The surface that the binder covers on its target, a BON domain-containing protein from a Chloroflexota bacterium, consists of two helical stretches and nearby loops. The helices present alanines, isoleucines and a valine, interspersed with polar residues that include a histidine, an asparagine and arginines.

Target sequence: MTISRLTNWFGGKYDDDRLLAIVRHAIDADPLIAEPATLTVTVKKGVITIDGVVHRAAEKDRIEGVVRNALRTIGIKFDRVVNDLRMVNQPQPR

The binder is a nanobody (VHH), whose variable loops are called CDR1, CDR2 and CDR3.

Starting sequence: QVQLVETGGGLVQPGGSLRLSCTASGFTLSKSFVTWYRQAPGKQRELVAVIVPVLDFKNYTDSVRGRFTISRDNTKNMVYLQMNSLKPEDTAVYYCNVLNLGSWGQGTQVTVSS

Backbone model:
């Protein structure tokens, strides 16, 4: 192999690293999200997955809204947001 | 509590340039999503540019791409909007804002007229 591969971040369909940074920052900066450090964000091919446990249903909806608002405001391309947040003490289906 | 101040507006001929400045008191801009918006008379406020603290990511609305440049100076706690090749359509009051904090300054008027 004689040439290092160069990645052009403007040449890809989705910029997953930038998506992750934007979403992580938006969650960390929001004053109404109680425990932002306990939430996991992953981004793969423009699919943004938010995982973790919340204490209130309204917080689940707020976290998704905060993420969508940041992405819309910044105008970065993404595929979809997957909200995998679970409420404390929610029983798992069998 | 948080106060945003926009400066640098003025009257300029088409093709001219202006540099707008955004500063904040009681708040550090270098770690924030800083946005520039503009509002022309009778129109809704529209996004112009955004700078993100991580990865130094910048984005622009299509109508200003290639003509406007957002930047930041962390030593002065300032964010700038360099506006080149100005057109009459760029006439508006320009505001800086911090994403998700909801505070607005007074804005700075930019007027581009022949």
């Amino acid at each position: 192999m004689t040439i290092s591969r160069l990645t052009n971040w403007f040449g890809g369909k989705y910029d997953d690293d930038r998506l992750l940074a934007i979403v992580r920052h938006a969650i960390d900066a929001d004053p109404l999200i109680a425990e932002p450090a306990t939430l996991t964000v992953t981004v793969k091919k423009g699919v943004i997955t938010i995982d973790g446990v919340v204490h209130r249903a309204a917080e689940k909806d707020r976290i998704e809204g905060v993420v969508r608002n940041a992405l819309r405001t910044i105008g970065i391309k993404f595929d979809r947001v997957v909200n995998d947040l679970r409420m404390v003490n929610q029983p798992q289906p069998r | 509590q948080v106060q945003l101040v926009e400066t640098g507006g003025g009257l300029v001929q088409p093709g001219g340039s202006l540099r707008l400045s955004c500063t904040a008191s009681g708040f550090t801009l270098s770690k924030s999503f800083v946005t520039w918006y503009r509002q022309a008379p009778g129109k809704q406020r529209e996004l112009v540019a955004v700078i993100v603290p991580v990865l130094d990511f910048k984005n622009y609305t299509d109508s200003v791409r290639g003509r406007f440049t957002i930047s930041r100076d962390n030593t002065k706690n300032m964010v700038y909007l360099q506006m080149n090749s100005l057109k009459p359509e760029d006439t508006a009051v320009y505001y800086c804002n911090v994403l998700n904090l909801g505070s607005w300054g007074q804005g700075t008027q930019v007027t581009v007229s022949s």

All structures and outcomes described here are computed predictions, and none has been measured. Residues are numbered sequentially along each chain, not by an antibody scheme. Substitutions are always in the binder, and each mutant is built from and compared with the current lead, the best design so far. At first this is the starting design, which has no reliably predicted placement on the target.

## Mutant 1: L55F, N59P, L99T

Combining L55F and N59P in CDR2 with L99T in CDR3 gives a mutant that ranks lower than the start. The substitutions add an aromatic ring, restrict the backbone and replace a leucine with a smaller, more polar residue. Neither design docks convincingly, so contacts cannot explain the drop.

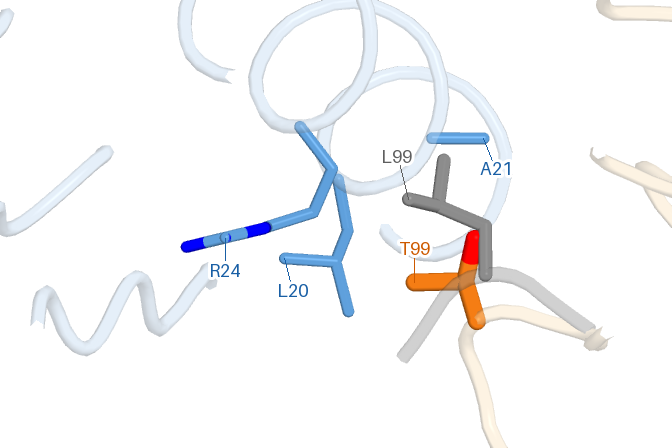
L99T near target L20, A21 and R24, with the old binder laid onto the new pose, the old side chain in gray, the new one in orange and target residues in blue. Here and below, any dashes link polar atoms that lie close in one sampled model; only those that persist from model to model count as bonds in the text.

## Mutant 2: F33Y, T35Y

The CDR1 pair F33Y and T35Y is predicted to diminish binding. One adds a hydroxyl to an existing ring, and the other puts a large ring in place of a small side chain. The binder's placement remains uncertain, as does the cause of the loss.

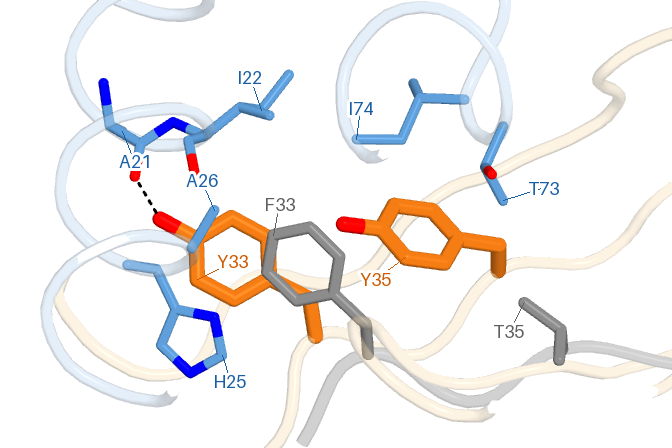
F33Y and T35Y with target I22, H25, A26 and I74.

## Mutant 3: S32Y, L101S

With S32Y in CDR1 and L101S in CDR3, the ranking is essentially unchanged. A defined pose does emerge, in which Y32 rests against target A29 and S101 makes no lasting contact. A new contact need not bring an overall gain, and the starting design remains the current lead.

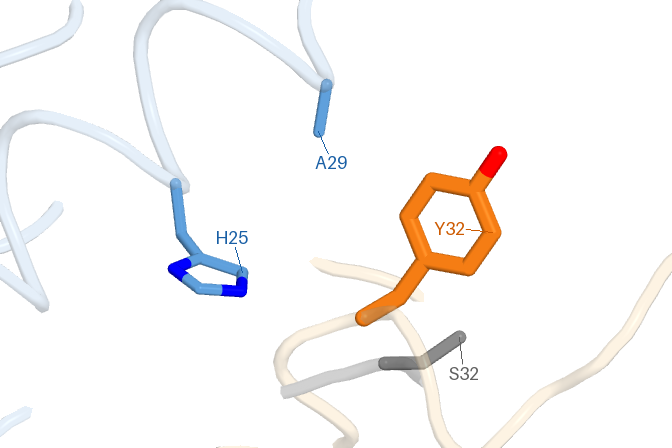
S32Y with target H25 and A29.

## Mutant 4: F33D, F57I

F33D in CDR1 together with F57I in CDR2 ranks lower. Two aromatic rings give way to a carboxylate and a branched aliphatic group. Without a dependable pose before or after, neither substitution can be singled out.

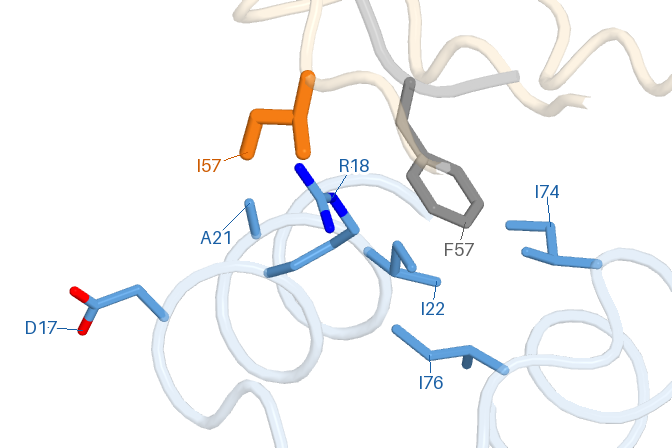
F57I with target R18, A21, I22 and I74.

## Mutant 5: F33L, V52L, F57Y

Predicted binding diminishes when F33L in CDR1 is joined by V52L and F57Y in CDR2. All three are fairly conservative exchanges, but the mutant finds no settled position on the target, which leaves the result unexplained.

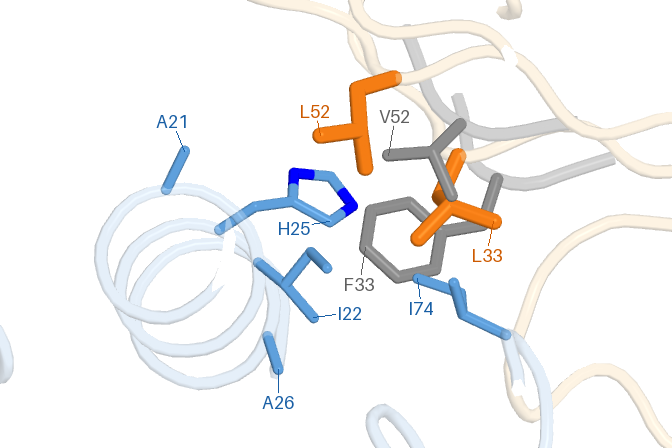
F33L and V52L with target I22, H25, A26 and I74.

## Mutant 6: F33P, L55I, L99M

One substitution in each loop, F33P, L55I and L99M, yields a design that ranks lower. Proline is chemically the most drastic, since it removes an aromatic group and constrains the backbone, but there is no trustworthy pose to confirm its role. The start is still the current lead.

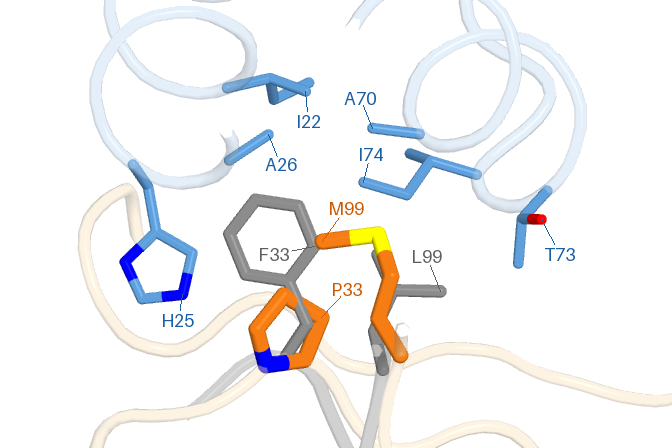
F33P and L99M with target I22, H25, A70 and T73.

## Mutant 7: S30K, F57L

S30K in CDR1 and F57L in CDR2 are predicted to boost binding, and both are carried forward. The binder now takes a defined pose, with L57 lying against target R18 and I22. Leucine suits both an isoleucine neighbor and the hydrocarbon stem of an arginine. K30 has no persistent partner, so L57 is the likelier contributor, although the two are not tested separately.

In this new lead, binder F33 bridges the helices, touching target I22, H25 and A26 on the first and A70 and I74 on the second. CDR3 lies mainly along the second.

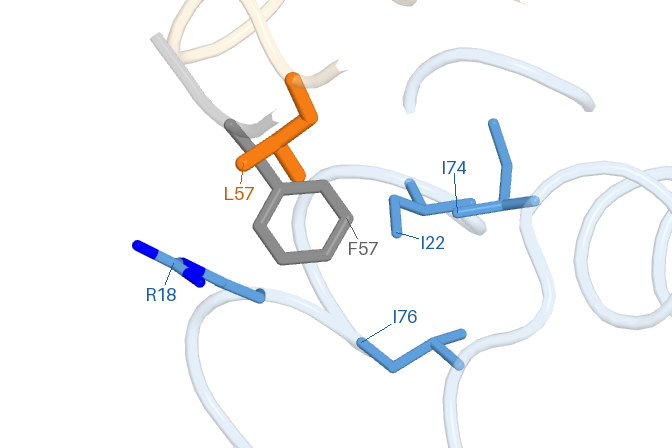
F57L with target R18, I22, I74 and I76.

## Mutant 8: L99F, L101A

The CDR3 substitutions L99F and L101A rank far lower than the current lead. In the lead, L99 fits against target N69, A70 and T73, whereas L101 only grazes target P31. The mutant no longer docks reliably. A rigid ring may fit poorly where leucine meets the helix, though the shortening of residue 101 could also matter.

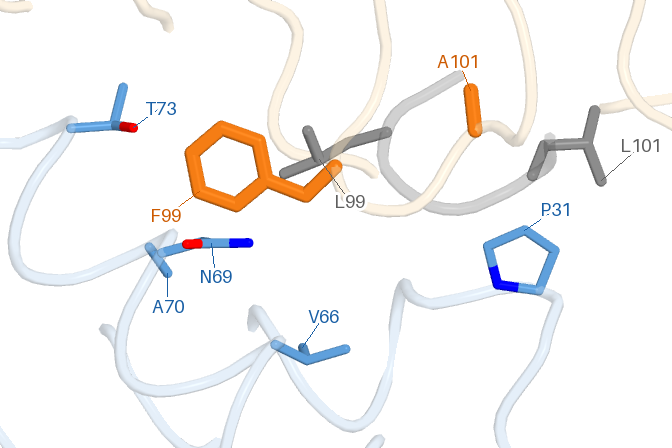
L99F and L101A with target P31, N69, A70 and T73.

## Mutant 9: F33I, V52F, G102Y

F33I, V52F and G102Y, one in each loop, leave predicted binding about where it was. Of the broad patch under F33, the smaller I33 keeps only target A26. Residue 52 moves from target I74 to I22 as it grows. Y102 brushes target N69, where glycine had no stable contact, and the backbone hydrogen bond from binder N100 to target R62 disappears. Gains and losses plausibly cancel, and the current lead is kept.

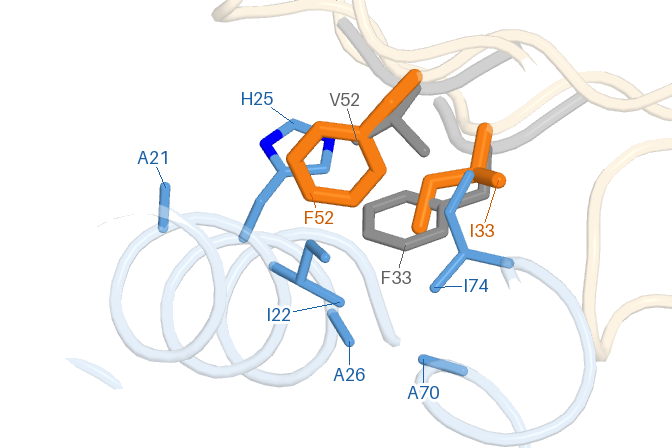
F33I and V52F with target I22, A26, A70 and I74.

## Mutant 10: L55I, N100G, G102Y

The mutant carrying L55I in CDR2 with N100G and G102Y in CDR3 ranks lower. In the current lead, L55 touches target R18. Binder N100 makes its backbone hydrogen bond to target R62, sits against V66 and hydrogen bonds to N69. Glycine removes that side chain and loosens the loop, a reasonable but unproven explanation for the mutant's loss of a defined pose.

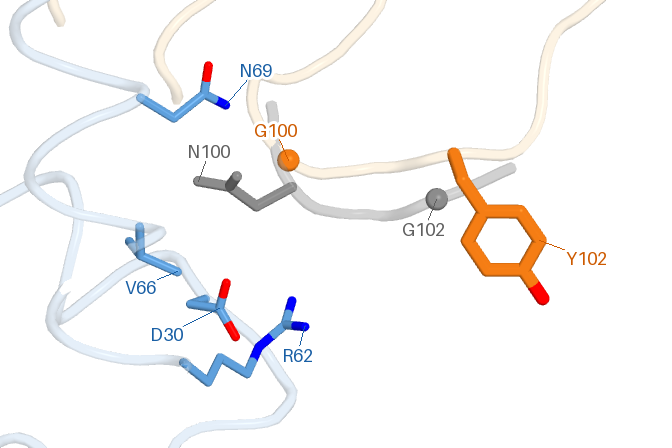
N100G and G102Y with target D30, R62, V66 and N69.

## Mutant 11: V54R, L57R, N100R

Introducing arginines through V54R, L57R and N100R is predicted to diminish binding sharply. Beforehand, V54 contacts target A21 and H25, L57 contacts target R18 and I22, and N100 engages target R62, V66 and N69. Afterward no reliable pose remains. Long, positively charged side chains probably suit neither the nonpolar patches nor the neighboring target arginines.

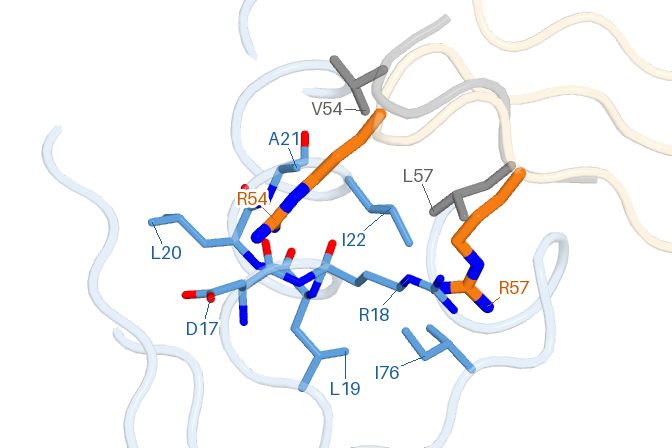
L57R and V54R, laid onto the earlier design's pose, with target R18, A21 and I22.

## Mutant 12: V54Y, L55I

The adjacent CDR2 substitutions V54Y and L55I rank far higher, and this mutant becomes the current lead. Where V54 touched target A21 and H25, Y54 concentrates on H25. Residue 55 shifts from target R18 to A21, keeping the alanine covered.

Tyrosine offers histidine a broad, flat face, and isoleucine matches alanine's nonpolar methyl group. These pairings apparently outweigh the loss of a backbone hydrogen bond from binder K31 to target H25. L55I also occurs with other partners in the lower-ranking mutants 6 and 10, and the credit here belongs to the pair.

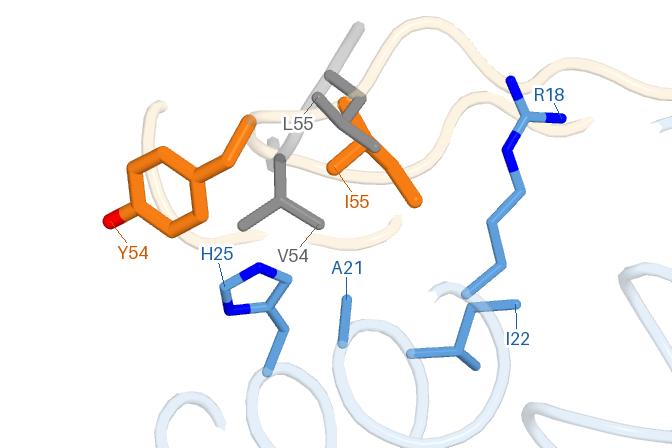
V54Y and L55I with target R18, A21, I22 and H25.

## Mutant 13: Y54N, N100D

Y54N in CDR2 and N100D in CDR3 greatly diminish predicted binding. The first removes the ring that lies on target H25. The second keeps the shape of the residue beside target R62, V66 and N69, but replaces an amide with a charged group that cannot donate a hydrogen bond. The pose becomes uncertain, and any attraction to target R62 seems insufficient to rescue it.

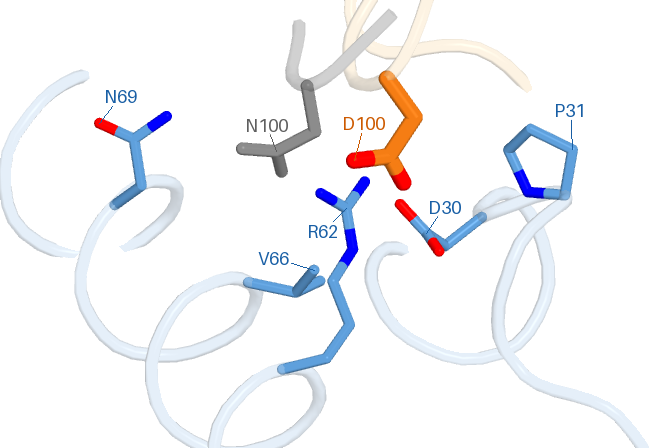
N100D, laid onto the earlier design's pose, with target D30, R62, V66 and N69.

## Mutant 14: F33I, G102Y

Pairing F33I with G102Y produces a mutant that ranks far lower. I33 retains target A26 and I74 but loses I22, H25 and A70. Y102, like the glycine before it, finds no regular partner, and binder L99 loses contact with target N69. Mutant 9 includes both substitutions at little net cost, which suggests that its V52F compensates for the missing ring. The comparison is imperfect because residues 54 and 55 have since changed.

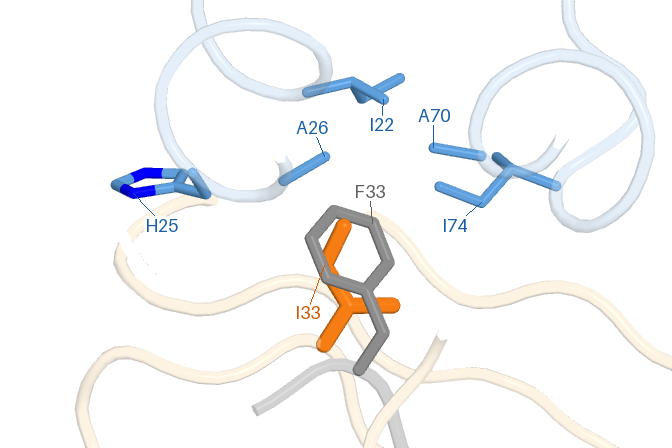
F33I with target I22, H25, A26, A70 and I74.

## Mutant 15: F33I, L99D

F33I combined with L99D is predicted to diminish binding severely. The ring bridging the helices is removed, along with the leucine against target N69, A70 and T73, and the binder can no longer be placed with confidence. Burying aspartate against alanine would cost it favorable contact with water, which may compound the loss at position 33.

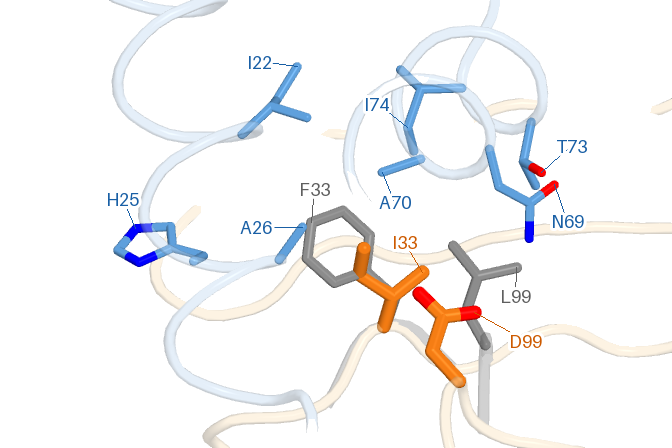
F33I and L99D, laid onto the earlier design's pose, with target I22, H25, N69, A70 and T73.

## Mutant 16: F33I, V52F, P53V

With F33I in CDR1 and V52F and P53V in CDR2, the mutant ranks higher and becomes the current lead. The pose shifts, and I33 touches only target A26. Whereas V52 reached just target I74, F52 covers I22, H25, A70 and I74, exactly the residues that position 33 gives up. V53 only skims target H25, on which proline rested, and framework residue L47 loses its contact with target T73.

The likely reading is that the bridging ring has moved from CDR1 to CDR2. This fits mutants 14 and 15, which lack a ring at either position. F52 spreads further here than in mutant 9, perhaps helped by the altered residues 53 to 55, although no mutant isolates that effect.

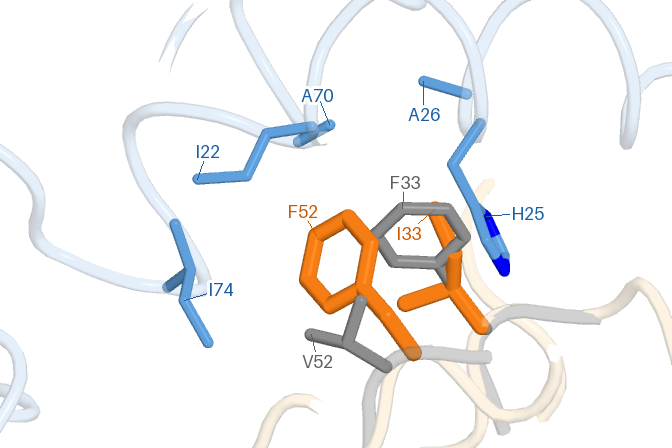
F33I and V52F with target I22, H25, A26, A70 and I74.

## The resulting design

Mutant 16 is the best design overall. It carries S30K, F33I, V52F, P53V, V54Y, L55I and F57L, ranks far higher than the start and has a confidently predicted interface.

Final sequence: QVQLVETGGGLVQPGGSLRLSCTASGFTLKKSIVTWYRQAPGKQRELVAVIFVYIDLKNYTDSVRGRFTISRDNTKNMVYLQMNSLKPEDTAVYYCNVLNLGSWGQGTQVTVSS

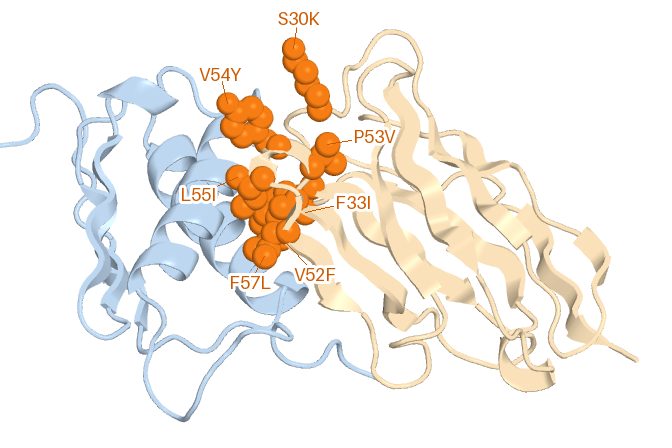
The whole final complex, with the target in pale blue, the binder in pale orange and side chains that differ from the start as orange spheres.

## What this target wants from a binder

The predictions favor an aromatic ring spanning target I22, H25, A70 and I74. Binder position 33 or 52 can supply it, and the best design uses F52, with the smaller I33 on target A26. Along the first helix, they favor a tyrosine at 54 against target H25 and aliphatic residues at 55 and 57, covering target A21, R18 and I22. Along the second, they favor keeping leucine at 99 and a neutral, hydrogen-bonding asparagine at 100.

Unchanged residues complete the modelled interface. Binder L47 and V50 touch target I3, with V50 also reaching T73 and I74, and binder L101 rests on target P31. Binder N59 hydrogen bonds to the backbone of target S4 and I74, while binder D62 and R65 hydrogen bond to target S4.

The predictions disfavor leaving both 33 and 52 without a ring, placing charges at 54, 57, 99 or 100, enlarging 99 to phenylalanine, or reducing 100 to glycine. Because every mutant combines several substitutions, each of these preferences is an inference from the pattern as a whole.